Nanobody variants against a VRR-NUC domain-containing protein

Target, a VRR-NUC domain-containing protein from Desulfovibrio: MPTPKIGRVRKIIPSEHAEQAALFDWWNLQHADRRELLFAIPNGGARTAITGARLKAEGVRKGIPDVFLALPCGGHAGLWIEMKRQAGSHPTPTQAAMLARLRNVGYAAKVCCGFDEAKAAIERYLAGREV

Starting nanobody and first template, numbered sequentially: QVQLQESGGGLVQPGGSLRLSCAASGFTIGYYAMGWFRQAPGKEREFVAASLAGGGRTNYADSVKGRFTISTDNAKNTVYLQMNSLNSGDTAVYYCAASDFVLGNTLSEKDVKYWGQGTQVTVSS

Computed backbone of the complex, before any changes:
Amino acid sequence: MPTPKIGRVRKIIPSEHAEQAALFDWWNLQHADRRELLFAIPNGGARTAITGARLKAEGVRKGIPDVFLALPCGGHAGLWIEMKRQAGSHPTPTQAAMLARLRNVGYAAKVCCGFDEAKAAIERYLAGREV
Amino acid sequence: QVQLQESGGGLVQPGGSLRLSCAASGFTIGYYAMGWFRQAPGKEREFVAASLAGGGRTNYADSVKGRFTISTDNAKNTVYLQMNSLNSGDTAVYYCAASDFVLGNTLSEKDVKYWGQGTQVTVSS
């Protein structure tokens, strides 16, 4: 007699990783000719043995945004995006200060809650005149 | 929980001055672009002035340049609009605005994240 087996159905909750991956899927398809100009800033080491002192010595900065578009446009040197997974999310004080600093030295920067906001921010940015 | 509260509007004679204030709560103004918009009766809301995040850089609509000055007091979490040499064309509801996304040197209405309730400025003889 066959035994009914019901695998555990895992509810998939959208994550910051999933939203960011969707952004890159879109970018790589839509902008294949300049795909390398959008890239991510990894948030720390691949190994748990890396200490805070070692990461700092190697130039890791708290609050650096997750994604950068290395394309000058509309008088800005590029676009920084801090990814959040849900609407109403706010940057930490460290992230907010870094975003403000980046704006003051000539970048555009935005906190984007999910793929749709990030896509719209890139499209708004690119609507300016490319240099 | 975010709030922008304008004050300082009122009736003033041509050539007079007013200072508008916008007190912010629920966020730190130094990390946002802060600005002012205005809407005259029967007209679309228009940009007046902006102070870009991190201080220093400001921009003004041509119609107010040289007469209006935007400034900030980070300790009070408050942005100001000093309005001098007022004329009848300045009669409007003035709105405080905050944005985390500025393209170019102008704050676009579509990029405004938080709005104040507005304060009336009336310039009449």
């Amino acid at each position: 007699m066959p035994t009914p087996k019901i695998g555990r159905v895992r509810k998939i909750i959208p994550s910051e990783h999933a939203e960011q991956a969707a952004l890159f899927d879109w970018w790589n398809l839509q902008h294949a000719d300049r795909r390398e100009l959008l890239f991510a800033i990894p948030n720390g080491g691949a190994r748990t043995a890396i200490t805070g002192a070692r990461l700092k010595a190697e130039g890791v900065r708290k609050g650096i945004p997750d994604v950068f578009l290395a394309l000058p446009c509309g008088g800005h040197a590029g676009l920084w995006i801090e990814m959040k997974r849900q609407a109403g999310s706010h940057p930490t004080p460290t992230q907010a200060a870094m975003l403000a600093r980046l704006r003051n030295v000539g970048y555009a920067a935005k906190v984007c809650c999910g793929f749709d906001e990030a896509k719209a921010a890139i499209e708004r940015y690119l609507a300016g005149r490319e240099v | 929980q975010v709030q922008l509260q304008e004050s300082g509007g009122g009736l003033v004679q041509p050539g007079g001055s007013l200072r508008l204030s916008c007190a912010a709560s629920g966020f730190t103004i130094g990390y946002y672009a802060m600005g002012w918009f205005r809407q005259a009766p029967g007209k679309e809301r228009e940009f007046v002035a902006a102070s870009l995040a991190g201080g220093g850089r400001t921009n003004y609509a041509d119609s107010v340049k040289g007469r209006f000055t935007i400034s900030t007091d980070n300790a009070k979490n408050t942005v100001y609009l000093q309005m001098n040499s007022l004329n009848s064309g300045d009669t409007a509801v003035y709105y405080c605005a905050a944005s985390d996304f500025v393209l170019g040197n102008t704050l676009s209405e579509k990029d405004v994240k938080y709005w104040g309730q507005g304060t009336q400025v009336t310039v009449s003889s």

All structures and binding effects here are predicted, and none has been measured experimentally.

The first variant changes aspartate 100 to glutamate in CDR3. The aspartate forms a salt bridge with target Lys110 and a backbone hydrogen bond to target Arg103. Computed binding goes down sharply, and no reliable pose emerges. The charge is unchanged, so the extra length probably spoils the fit.

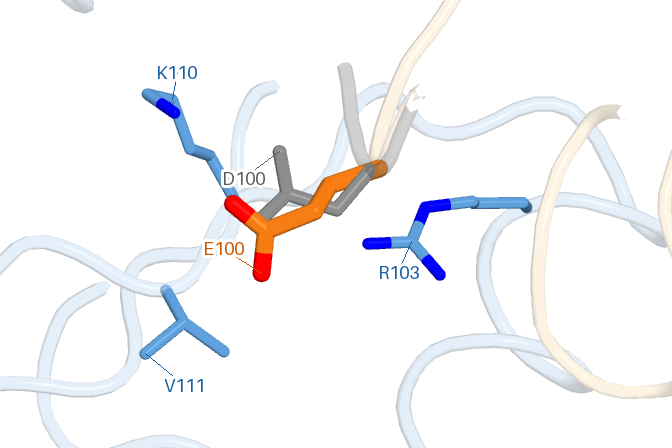
Aspartate 100 to glutamate, overlaid on the template pose, with the old side chain gray, the new one orange, and target Arg103, Lys110 and Val111 blue. Dashes in these pictures mark polar contacts in a single prediction; some don't hold up in repeat predictions, and the text doesn't count them.

Two CDR3 edits come together, leucine 103 to phenylalanine and glycine 104 to leucine. The original leucine rests against target Arg124 and Tyr125, and the glycine backbone hydrogen-bonds to target His76. Computed binding goes far down. The nanobody's placement becomes uncertain, perhaps through crowding, though neither edit can be blamed alone.

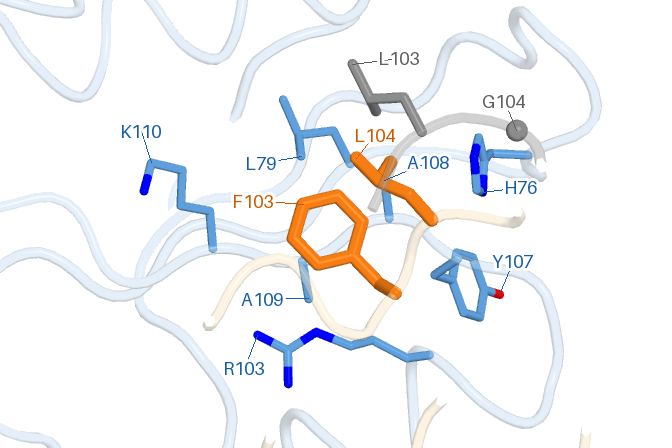
Leucine 103 to phenylalanine and glycine 104 to leucine, overlaid on the template pose near target His76, Leu79 and Tyr107.

In CDR1, glycine 26 to proline is paired with phenylalanine 27 to tryptophan. Neither old residue touches the target consistently. Computed binding goes up, and this variant becomes the template. The new residues also lack steady contacts, but nanobody Tyr31 trades target Ala96 and Ala97 for Pro91, Leu99 and a hydrogen bond to the Val111 backbone. The pair may reshape the loop and seat the tyrosine better.

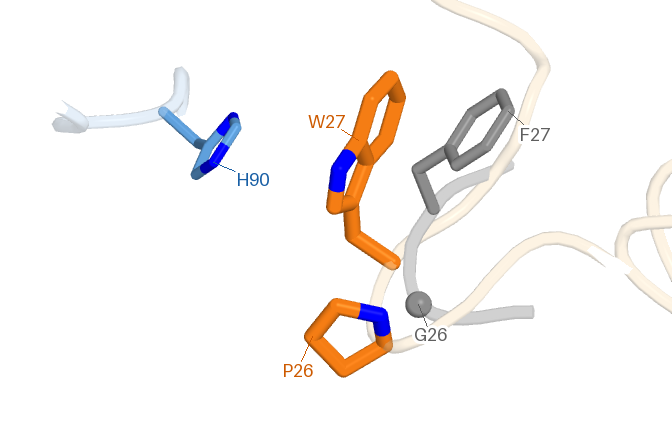
Glycine 26 to proline and phenylalanine 27 to tryptophan, with target His90.

Leucine 103 to arginine replaces the side chain lying against target Arg124 and Tyr125. Computed binding drops steeply, leaving no trustworthy pose. A positive charge probably sits poorly beside Arg124, whose aliphatic stem can accommodate a leucine.

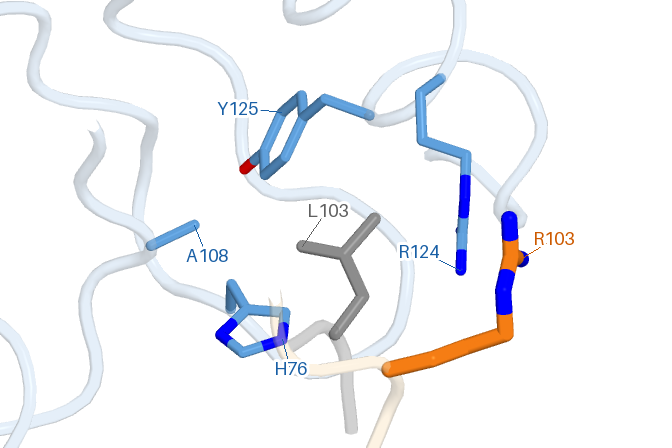
Leucine 103 to arginine, overlaid on the template pose near target His76, Arg124 and Tyr125.

Next is tyrosine 31 to leucine. The tyrosine touches target Pro91, Leu99, Arg103 and Val111, and hydrogen-bonds to the last two. Computed binding goes down. Leucine keeps the backbone bond to Arg103 but packs only against target Ala96, while nanobody Lys110 gains contact with target Arg124. Losing the ring's reach and its hydroxyl bond to Val111 likely explains the decline.

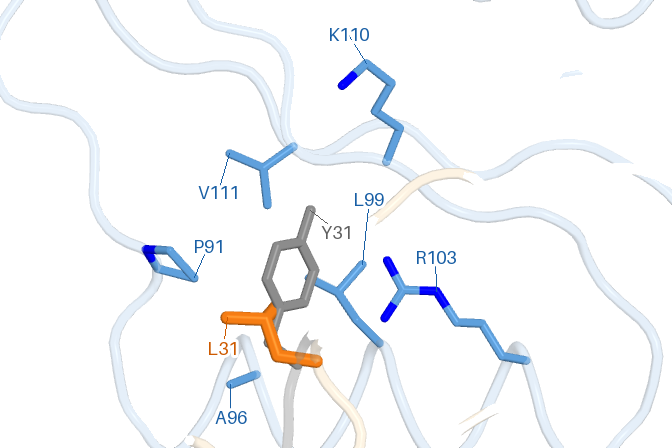
Tyrosine 31 to leucine, among target Pro91, Ala96, Leu99, Arg103 and Val111.

Glycine 104 to proline alters the CDR3 backbone that bonds to target His76. The result is a large fall in computed binding. No dependable pose is found, possibly because proline's rigid ring prevents the loop from taking the shape it needs.

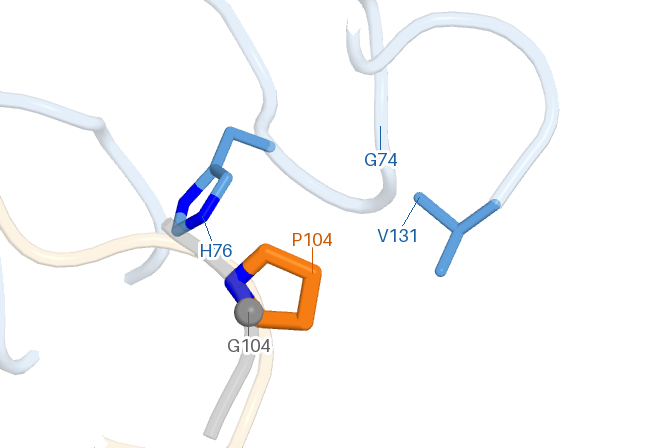
Glycine 104 to proline, near target Gly74, His76 and Val131.

Aspartate 100 to arginine reverses the charge paired with target Lys110, beside target Arg103. Computed binding goes down heavily, and the complex cannot be modelled with confidence. The edit presumably replaces a salt bridge with repulsion.

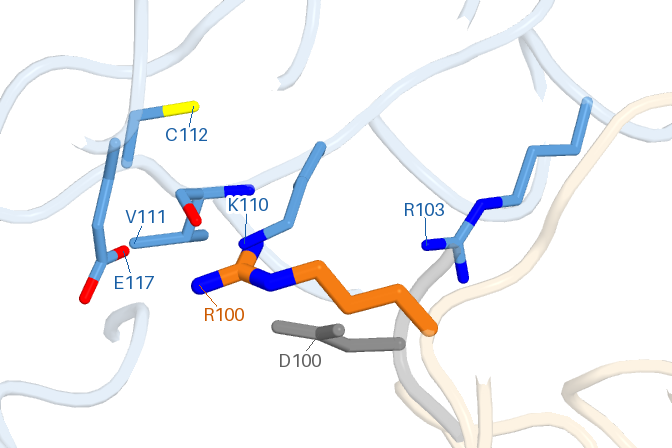
Aspartate 100 to arginine, overlaid on the template pose near target Arg103, Lys110 and Glu117.

Glycine 30 to leucine adds a side chain where CDR1 only grazes target Ala100. Computed binding goes up, and the edit joins the template. The leucine lies against target Ala97 and Ala100, and nanobody Trp27 gains a hydrogen bond to target His90. These small helix residues seem to offer a nonpolar surface that glycine left uncovered.

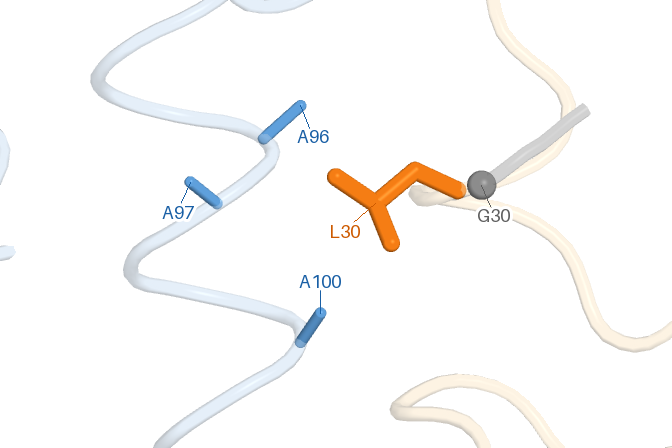
Glycine 30 to leucine, beside target Ala96, Ala97 and Ala100.

Another variant combines glycine 54 to phenylalanine in CDR2 with valine 102 to threonine in CDR3. The glycine brushes target Ala100 and Asn104, and the valine brushes target His76. Computed binding goes down a long way. The phenylalanine meets Ala100 and the threonine still only skims His76, but the pose shifts. Nanobody Tyr31 gains target Ala96, while Leu30 loses its alanine contacts and Trp27 its hydrogen bond. The new ring may displace CDR1 from the helix, although the two edits are not separated.

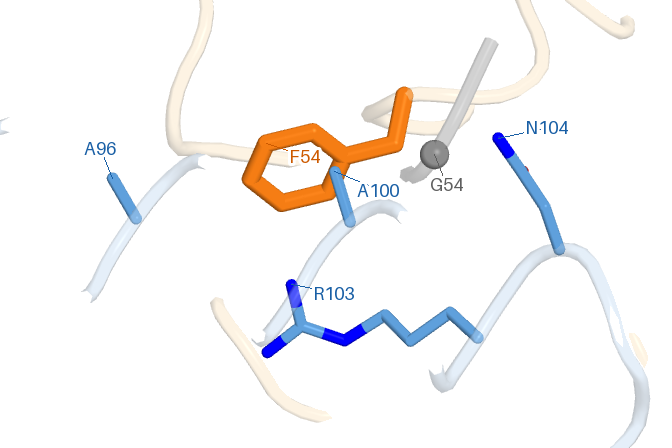
Glycine 54 to phenylalanine, with target Ala96, Ala100, Arg103 and Asn104.

Tyrosine 31 to serine puts a small side chain where the ring meets target Pro91, Leu99, Arg103 and Val111. Computed binding falls sharply. Serine retains only the backbone bond to Arg103, and nanobody Trp27 and Leu30 lose their hydrogen bond and packing, respectively. The ring probably helps hold the surrounding loop in place.

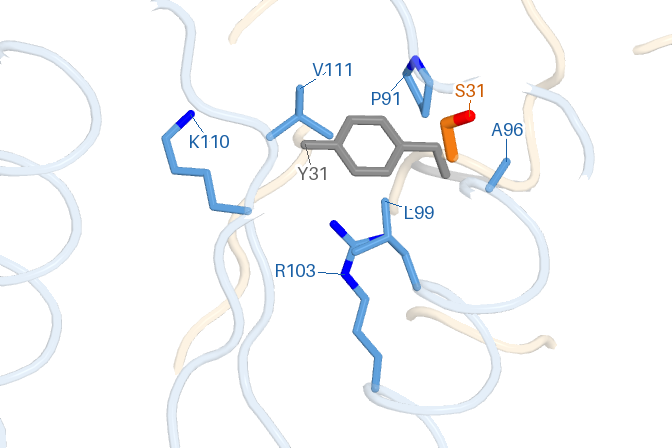
Tyrosine 31 to serine, among target Pro91, Leu99, Arg103 and Val111.

Glycine 104 to serine changes the residue whose backbone bonds to target His76. Computed binding goes up, so the template now carries serine. That bond disappears and serine makes no lasting target contact, but nanobody Phe101 gains a backbone hydrogen bond to target Arg124. The benefit appears indirect, perhaps a small adjustment of CDR3.

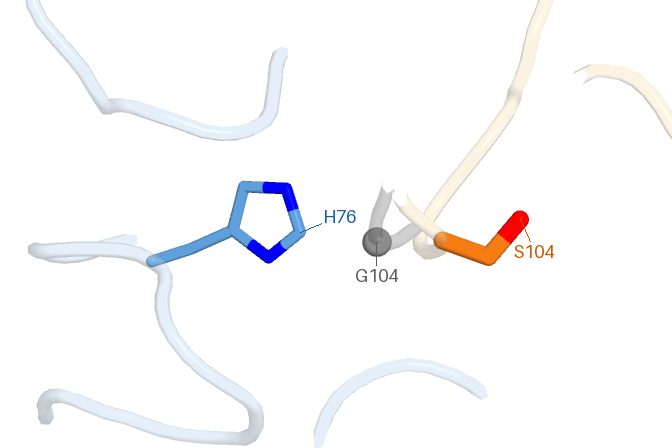
Glycine 104 to serine, with target His76.

Tyrosine 31 to glutamine and leucine 103 to glutamine are tried together. The tyrosine occupies the site around target Leu99 and Val111, and the leucine now touches target His76, Arg124 and Tyr125. Computed binding goes far down, with no credible pose. Flexible polar side chains probably replace this packing poorly, but each edit's share is unknown.

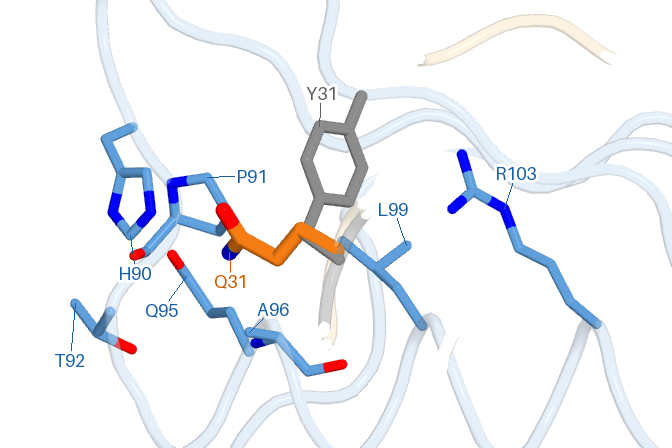
Tyrosine 31 to glutamine, overlaid on the template pose near target Pro91, Leu99 and Arg103.

Glycine 56 to leucine in CDR2 accompanies phenylalanine 101 to tyrosine in CDR3. The glycine lightly touches target Asn104, while the phenylalanine nestles among target Leu79, Ala109, Lys110, Ala121 and Arg124. Computed binding drops greatly, and the pose is unresolved. Burying a hydroxyl at 101 may be costly, or the leucine may crowd CDR2.

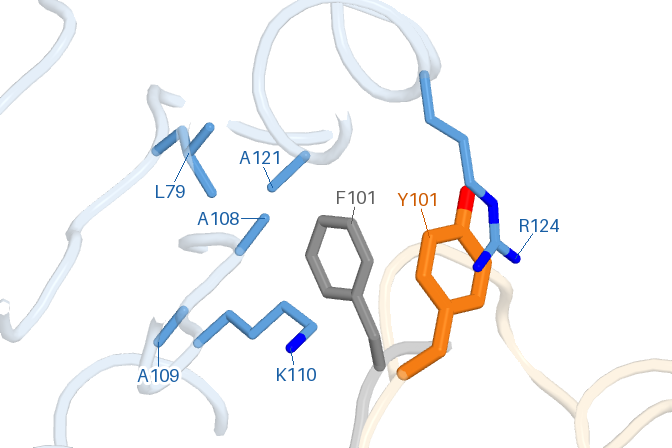
Phenylalanine 101 to tyrosine, overlaid on the template pose among target Leu79, Ala109, Lys110, Ala121 and Arg124.

Leucine 30 to aspartate comes with tyrosine 31 to phenylalanine. In this template the leucine covers target Ala96, Ala97 and Ala100, and the tyrosine spans Pro91, Leu99, Arg103 and Val111. Together the edits send computed binding steeply down. Aspartate scarcely reaches Ala100, phenylalanine loses Pro91 and the hydrogen bond to Val111, and nanobody Ala53 loses target Asn104. Both the charge on a nonpolar patch and the missing hydroxyl could contribute.

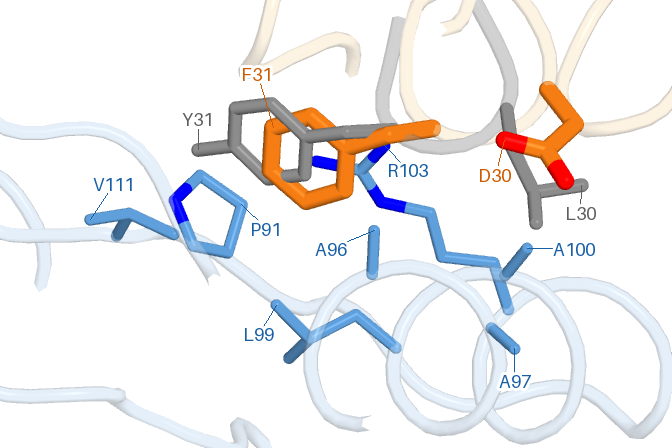
Leucine 30 to aspartate and tyrosine 31 to phenylalanine, with target Pro91, Ala97, Leu99, Ala100 and Val111.

Threonine 28 to glycine is combined with leucine 30 to arginine in CDR1. The threonine has marginal contact with target Ala96, and the leucine lies across the helix alanines. Computed binding goes down sharply, and no convincing pose remains. Arginine may suit the alanines poorly, and glycine may loosen the loop.

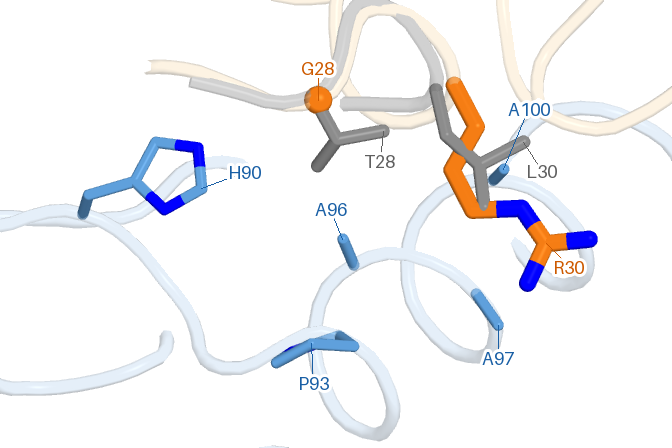
Threonine 28 to glycine and leucine 30 to arginine, overlaid on the template pose near target Ala96, Ala97 and Ala100.

Tryptophan 27 to lysine replaces the ring resting on target His90. There is a large drop in computed binding. Without a reliable pose the cause is uncertain, but a flexible charged chain probably cannot stand in for a flat ring.

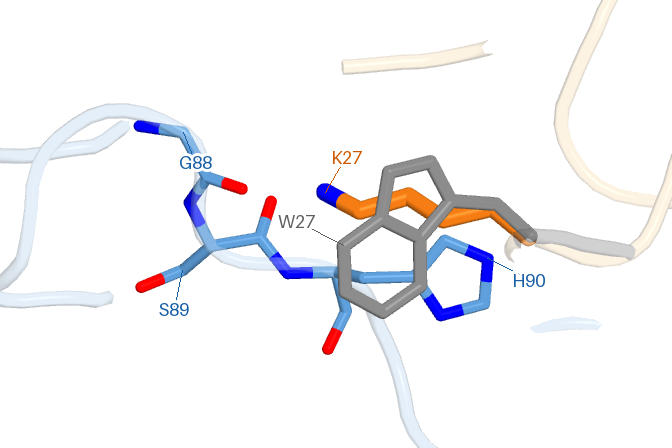
Tryptophan 27 to lysine, overlaid on the template pose near target Gly88, Ser89 and His90.

Tryptophan 27 to histidine changes the same contact with target His90. Computed binding holds about level, and the template keeps tryptophan. The new histidine both packs against His90 and hydrogen-bonds to it, suggesting that a smaller ring can serve here.

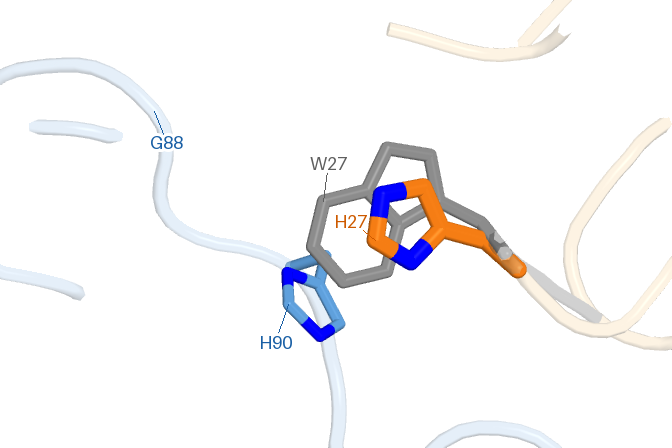
Tryptophan 27 to histidine, with target Gly88 and His90.

The best design carries glycine 26 to proline, phenylalanine 27 to tryptophan, glycine 30 to leucine and glycine 104 to serine. Its computed binding is far above that of the starting nanobody, and its interface is predicted with confidence.

Final sequence: QVQLQESGGGLVQPGGSLRLSCAASPWTILYYAMGWFRQAPGKEREFVAASLAGGGRTNYADSVKGRFTISTDNAKNTVYLQMNSLNSGDTAVYYCAASDFVLSNTLSEKDVKYWGQGTQVTVSS

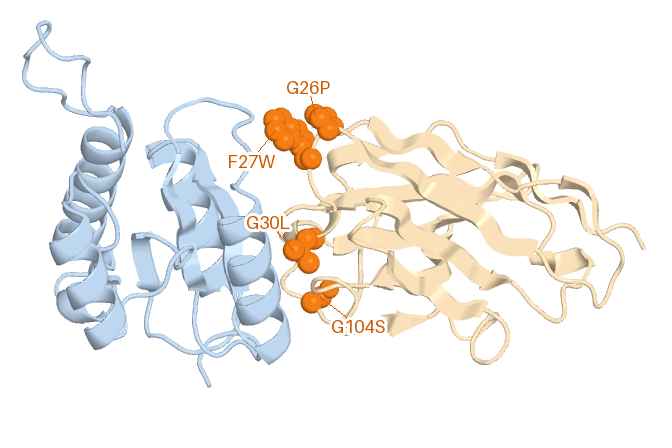
The final complex, with the target pale blue, the nanobody pale orange and the side chains that differ from the start as orange spheres.

In CDR1, the predictions favor tyrosine at 31, with its ring among target Pro91, Leu99 and Arg103 and its hydroxyl reaching the Val111 backbone. They also favor a nonpolar leucine at 30 over the helix alanines, and tryptophan or histidine at 27 against target His90. Proline 26 is supported only as part of a pair of edits. In CDR2, the small Ala53 meets target Arg103 and Asn104.

In CDR3, the predictions favor aspartate specifically at 100, facing target Lys110. The hydrophobic Phe101 sits near target Leu79 and Ala121, and Leu103 lies against target His76, Arg124 and Tyr125. Serine is preferred at 104, and nanobody Asp111, never varied, keeps a salt bridge with target Arg124.

The predictions argue against glutamate or arginine at nanobody position 100, arginine at 103, proline at 104, lysine at 27, and leucine or serine at 31. Charge at 30, tyrosine at 101 and added bulk at 54, 56, 103 or 104 also look unfavorable, though that evidence comes only from paired edits.